Interviewer: What is the target, and where does the binder sit?

Designer: It is an Immunity protein 30 domain-containing protein. A 79-residue minibinder lays two helices across a site formed by the target's helices and loops.

Interviewer: The target sequence is: MPAPTPETLRALTETLSDVTEYLRENPDPDEALALVEPLLDEYTGLPVQLADTLRALARTVQEHQAIPRTAHVNLLIAELRSAAWEQTDQHTLHYVLDELRALHDDAESGQGCSRCR

The starting binder is: MSREEWLKRFVYDYAKFLLREPEITRESAEGLGDALKAFLKYVDHPELKRIADRLQEDFDQEEVVRLIARLAEIVKRMQ

Predicted structure:
């Protein structure tokens, strides 16, 4: 497996920016949701991967022999772990995604109430 | 759905997802432990508290699988 580089990580963030630009052009909502859903997946999506990266970074700092185990360093490690949890604490997001799927399913059923309000 | 209900579902579903993986990473076990600790702010459950603490410790794959399976069983019975 090749080691990651700054360039491969920049390409990742540039891809996210491309998704934002795509959405800015008002694409078909069903296609847009299908594109974005893997990115926001509760278990394998970007938030989970970023959280795991932050947890691994915190462990790398904690276990580095040259880094003193001062109160300040311990605080920074704790803050990294807290930030990791915050990436995946997504109650509102997943509620919204569930509701959008429900609206899509209702519209596809052909009940004639695709935008009833 | 409430934050409590979302956390209960997430902890259960994530535990089941991890049990299907060929290997459970230390990071994912810590993440499940974090989610379980968040859920435990709503529910006082001594065995789940012990599991959350143990998910933060070093252990072999056999032990982590048993802990996560037990966790999933407990949370399933709450539904």
């Amino acid at each position: 497996m090749p080691a990651p580089t700054p360039e491969t990580l920049r390409a990742l963030t540039e891809t996210l920016s491309d998704v934002t630009e795509y959405l800015r052009e008002n694409p078909d909502p069903d296609e847009a949701l299908a594109l974005v859903e893997p990115l926001l997946d509760e278990y394998t999506g970007l938030p989970v991967q970023l959280a795991d990266t932050l947890r691994a970074l915190a462990r790398t700092v904690q276990e580095h022999q040259a880094i003193p185990r001062t109160a300040h360093v311990n605080l920074l490690i704790a803050e990294l772990r807290s930030a990791a949890w915050e990436q995946t604490d997504q109650h509102t997001l997943h509620y919204v995604l569930d509701e959008l799927r429900a609206l899509h399913d209702d519209a596809e059923s052909g009940q004639g109430c695709s935008r009833c309000r | 759905m409430s934050r409590e209900e979302w956390l209960k579902r997430f902890v259960y579903d994530y535990a089941k997802f991890l049990l299907r993986e060929p290997e459970i990473t230390r990071e994912s076990a810590e993440g499940l432990g974090d989610a379980l600790k968040a859920f435990l702010k709503y529910v006082d459950h001594p065995e789940l508290k012990r599991i959350a603490d143990r998910l933060q410790e070093d252990f072999d794959q056999e032990e982590v699988v048993r802990l996560i399976a037990r966790l999933a069983e407990i949370v399933k019975r709450m539904q």

What kind of evidence do we have?

Designer: All the structures and binding effects here are computed predictions, not measurements. Each design is compared with the incumbent, the best so far.

Interviewer: The first design makes the binder replacements F17R and E27H. F17 rests on target Y43 and T44, while E27 lies against D52, R55 and A56 and forms a salt bridge with R59. Does the pair favour or disfavour binding?

Designer: It is predicted to disfavour binding, so the starting design stays. No reliable bound arrangement emerges. Losing either the aromatic packing or the charge pairing could be responsible.

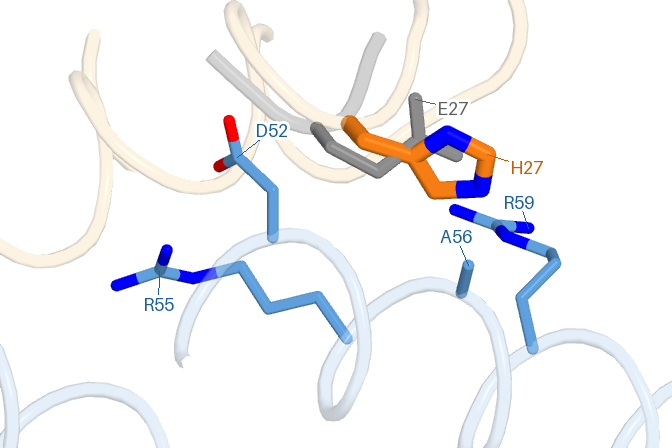
E27H beside target D52, R55, A56 and R59, with the old side chain gray, the new one orange and target residues blue. Dashes in these pictures mark polar contacts in a single prediction; only those that persist from model to model count as bonds in the text.

Interviewer: Binder R26 leans on target R59, putting like charges together. How should R26P rank against the incumbent?

Designer: About level in predicted binding, and it is not kept. Proline only grazes R59, so relief from repulsion may offset the lost packing.

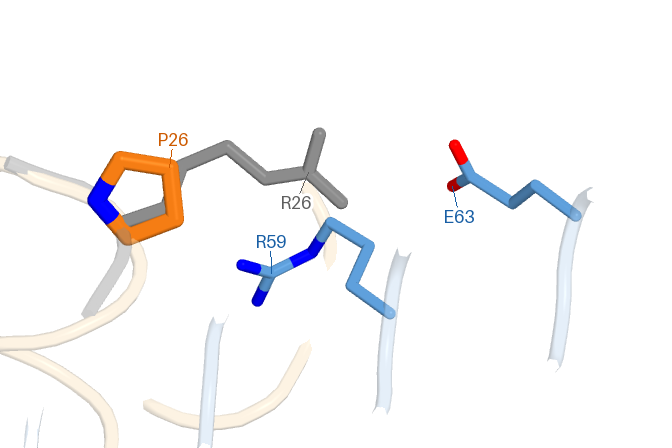
R26P with target R59 and E63.

Interviewer: Binder R3 forms a salt bridge with target D89, and E21, in a loop, has no stable contact. After R3Y and E21K, does the binder attach better?

Designer: Yes, it is predicted to attach better, and both replacements carry forward. Y3 hydrogen-bonds to D89 and rests against target D89 and H91, while K21 still has no lasting partner. That suggests tyrosine helps by combining a polar tip with a broad ring, though this pair alone cannot assign credit.

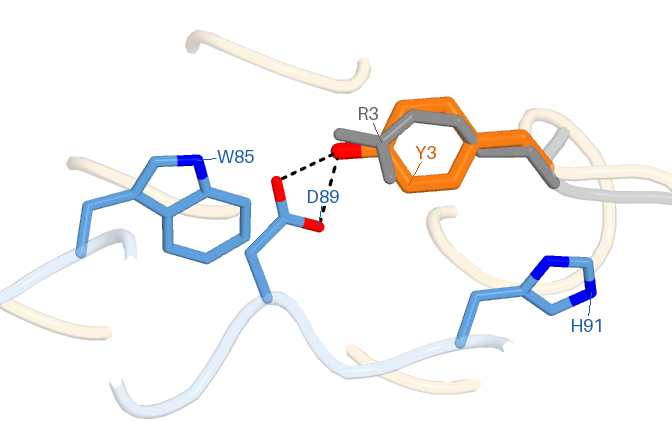
R3Y with target W85, D89 and H91.

Interviewer: Binder Y14, in the first helix, sits against target Y43. Is Y14V a favourable change?

Designer: No, the prediction is strongly unfavourable, with no dependable placement on the target. Valine probably cannot reach as far as the ring does, and its branched shape suits helices less well.

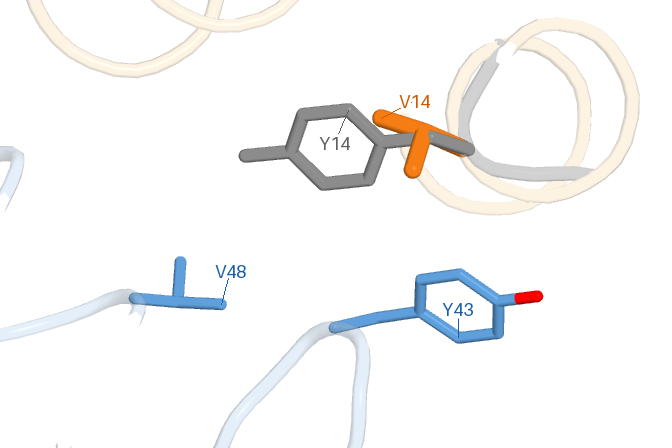
Y14V laid onto the incumbent's pose, with target Y43 and V48.

Interviewer: One helical turn away, binder F10 touches target E42 and Y43. Is the F10W design a poorer binder than the incumbent?

Designer: No, it is a better predicted binder and becomes the incumbent. W10 lies against Y43 and gains no new partner, so the contacts do not explain the improvement. Its larger ring may cover that tyrosine more fully.

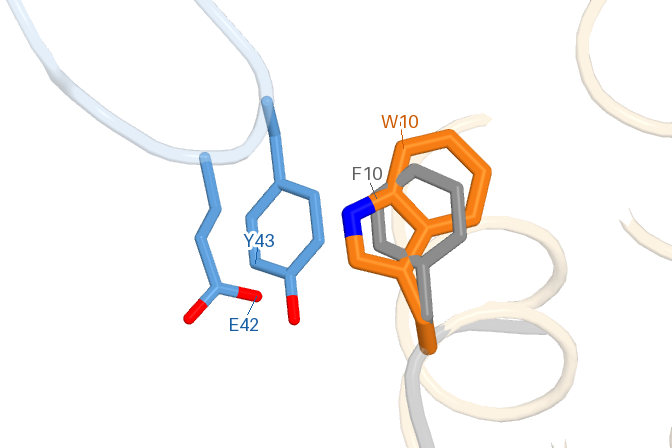
F10W with target E42 and Y43.

Interviewer: Binder D13 both touches and hydrogen-bonds to target Y43. Could D13E boost affinity?

Designer: Yes, it is expected to, and it is kept. E13 stays against Y43 without the hydrogen bond, while binder W10 gains one to the backbone of target E42. The longer side chain may let the helix settle more comfortably against this loop.

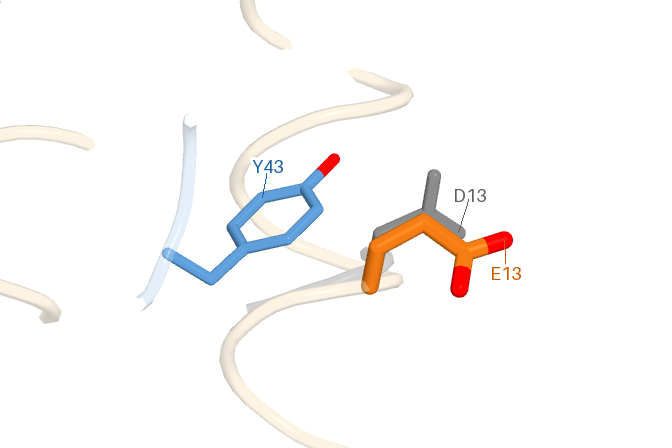
D13E with target Y43.

Interviewer: In the binder's second helix, D34 pairs with the charge of target R55 and rests on W85. Does D34E favour or disfavour binding?

Designer: It disfavours binding in the prediction and is dropped. E34 keeps the salt bridge but leaves W85. Elsewhere, binder Y14 reaches target V48 and binder E30 pairs with target R81. Those gains apparently fail to make up for the shorter aspartate's fit against W85.

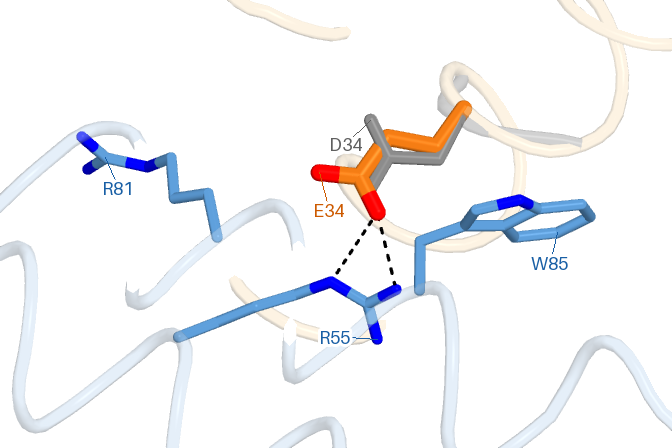
D34E with target R55, R81 and W85.

Interviewer: Binder W10 now lies against target E42 and Y43, with its hydrogen bond to the E42 backbone. Where should W10D rank?

Designer: Far below the incumbent in predicted binding, and without a trustworthy bound structure. Aspartate removes the ring that phenylalanine and tryptophan both supply, and its negative charge probably sits badly near E42.

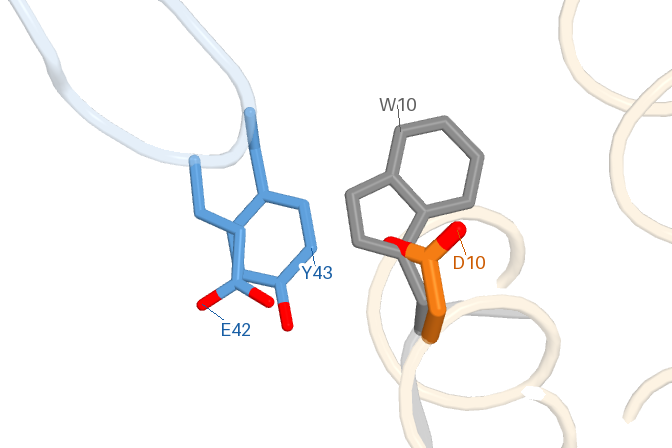
W10D laid onto the incumbent's pose, with target E42 and Y43.

Interviewer: Binder E30 forms a salt bridge with target R59. Does the binder attach better after E30D?

Designer: No, it is predicted to attach about as before, so E30 stays. D30 touches target R55, and both it and binder D34 pair with target R81. Meanwhile, binder W6 loses a hydrogen bond to target E42, and binder R9 loses its salt bridge with target D98. The gains and losses seem to cancel.

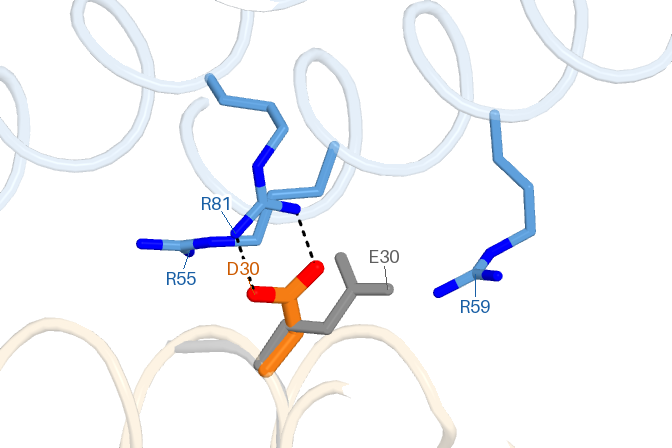
E30D with target R55, R59 and R81.

Interviewer: Binder S2 brushes target H91, Y3 engages D89 and H91, and R9 forms salt bridges with E42 and D98. Is combining S2Q, Y3R and R9H favourable?

Designer: No, it is computed to be strongly unfavourable. Q2 still only brushes H91, and R3 trades tyrosine's contacts for a salt bridge with D89. H9 loses the acidic partners and just skims target Y43, while binder W6 loses its hydrogen bond to E42. Positions 3 and 9 are the likelier causes, but their shares cannot be separated.

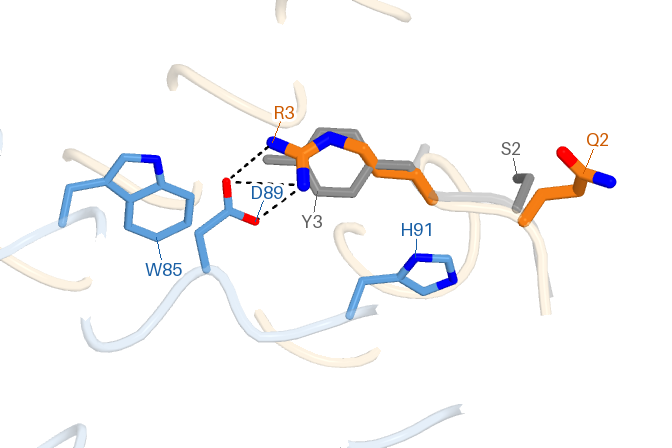
Y3R and S2Q with target W85, D89 and H91.

Interviewer: Binder G31, in the second helix, makes only faint contact with target R55. Is the G31E design a poorer binder?

Designer: Yes, a much poorer one by prediction, with no convincing placement. Glycine may let the helix approach closely, whereas glutamate adds bulk and a negative charge near target D52.

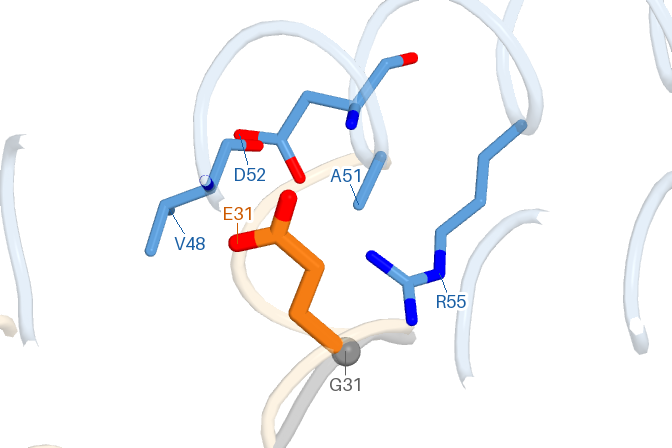
G31E laid onto the incumbent's pose, with target V48, A51, D52 and R55.

Interviewer: At that same glycine beside target R55, could the neutral replacement G31Q boost affinity?

Designer: No, it is expected to reduce binding, so glycine stays. Q31 touches and hydrogen-bonds to target R55 and T88, and binder E30 gains contact with R55 and a salt bridge with target R81. These additions do not explain the decline. Crowding would fit both replacements, with charge perhaps making glutamate costlier.

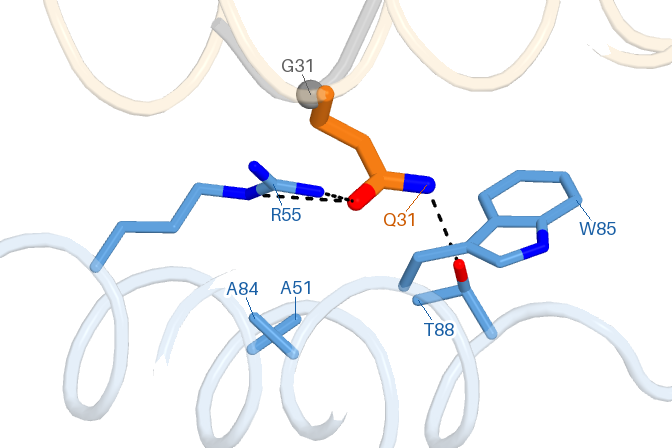
G31Q with target A51, R55, A84, W85 and T88.

Interviewer: Binder F17 now rests on target T44, while A15 and T25 have no persistent target contacts. How should a design with A15G, F17V and T25S rank?

Designer: Above the incumbent in predicted binding, so all three carry forward. V17 lies against target Y43, and G15 and S25 remain without stable partners. Binder Y14 gains contact with target V48, and binder S28 hydrogen-bonds to target D52. The helices may seat a little differently, but no single replacement can take the credit.

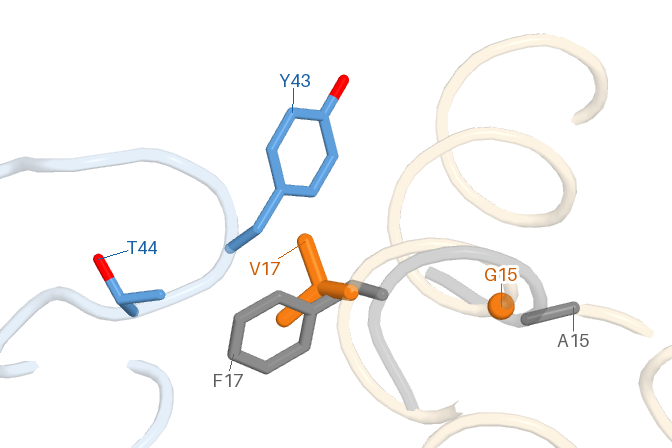
F17V and A15G with target Y43 and T44.

Interviewer: Binder A35 sits against target W85. Does the binder attach better after A35R?

Designer: No, it is predicted to attach less well, and alanine stays. R35 stretches along target W85, T88 and D89, hydrogen-bonding to the W85 and T88 backbones and the T88 side chain, and forming a salt bridge with D89. However, binder L7 loses contact with W85. The new polar contacts may not repay that loss and the cost of stripping water from arginine.

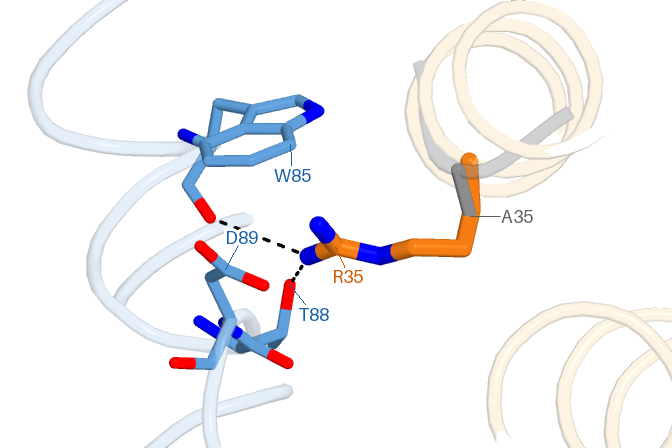
A35R with target W85, T88 and D89.

Interviewer: Binder Y3 engages target D89 and H91. Binder W6 lies on D89, Q90 and H91 and hydrogen-bonds to E42, while binder S28 hydrogen-bonds to D52. Are Y3E, W6R and S28A together favourable?

Designer: No, the prediction is strongly unfavourable. E3 has no stable contact, R6 touches and hydrogen-bonds to H91 alone, and A28 hardly reaches D52. Binder M1 also loses its backbone hydrogen bond to H91, L7 leaves target W85, and V17 leaves target Y43. Removing both rings may loosen the whole interface, though S28A could contribute.

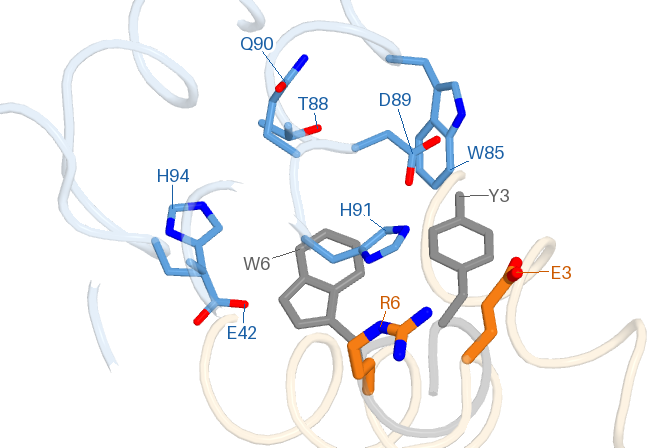
W6R and Y3E with target E42, W85, D89, Q90 and H91.

Interviewer: Take Y3E alone, replacing the tyrosine that rests on target D89 and H91 and hydrogen-bonds to D89. Is that design a poorer binder?

Designer: Yes, predicted binding is far poorer, so tyrosine stays. E3 touches H91 but puts its negative charge near D89, and binder W6 shifts from D89 to target H94. Repulsion and the missing ring probably both count. This fits the designs with arginine here, which complements D89 but lacks the ring.

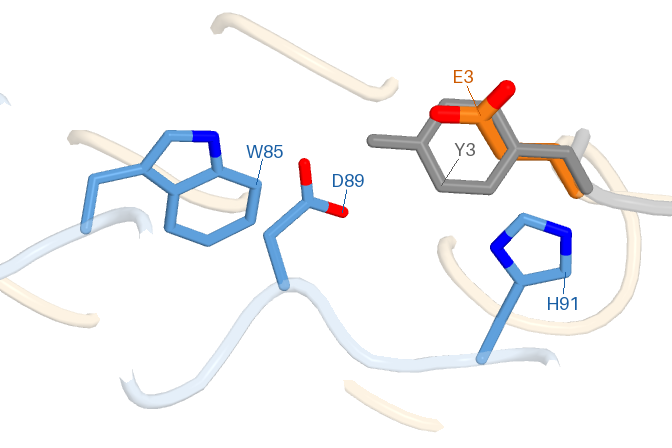
Y3E with target W85, D89 and H91.

Interviewer: Which design is best overall?

Designer: The one carrying R3Y, F10W, D13E, A15G, F17V, E21K and T25S. Its predicted binding is far better than the start's, and its interface is modelled with confidence.

Its sequence is: MSYEEWLKRWVYEYGKVLLRKPEISRESAEGLGDALKAFLKYVDHPELKRIADRLQEDFDQEEVVRLIARLAEIVKRMQ

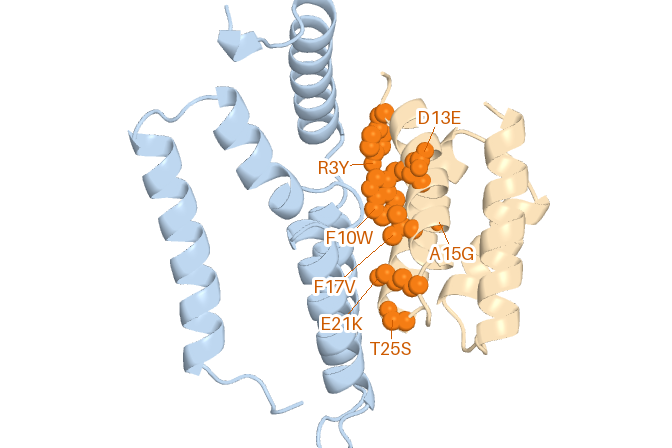
The whole final complex, with the target pale blue, the binder pale orange and side chains that differ from the start as orange spheres.

Interviewer: What does this target want from a binder?

Designer: The predictions favour an aromatic face on the binder's first helix. Y3 and W6 cover the target's D89 to H91 stretch, while W10 and Y14 gather around target Y43, supported by E13 and V17. Binder R9 supplies a positive charge for target E42 and D98, although positions 6, 9 and 17 change only alongside others.

On the second helix, they favour compact side chains: glycine at 31, aspartate at 34 for target R55 and W85, and alanine at 35, which shares W85 with binder L7 and A38. Binder E27 and S28 meet the patch around target D52. Position 30 accepts either acid, and position 26 tolerates proline.

They argue against acids at 3 or 10, shrinking the ring at 14 to valine, and longer side chains at 31, 34 or 35, even when those bring extra hydrogen bonds or salt bridges.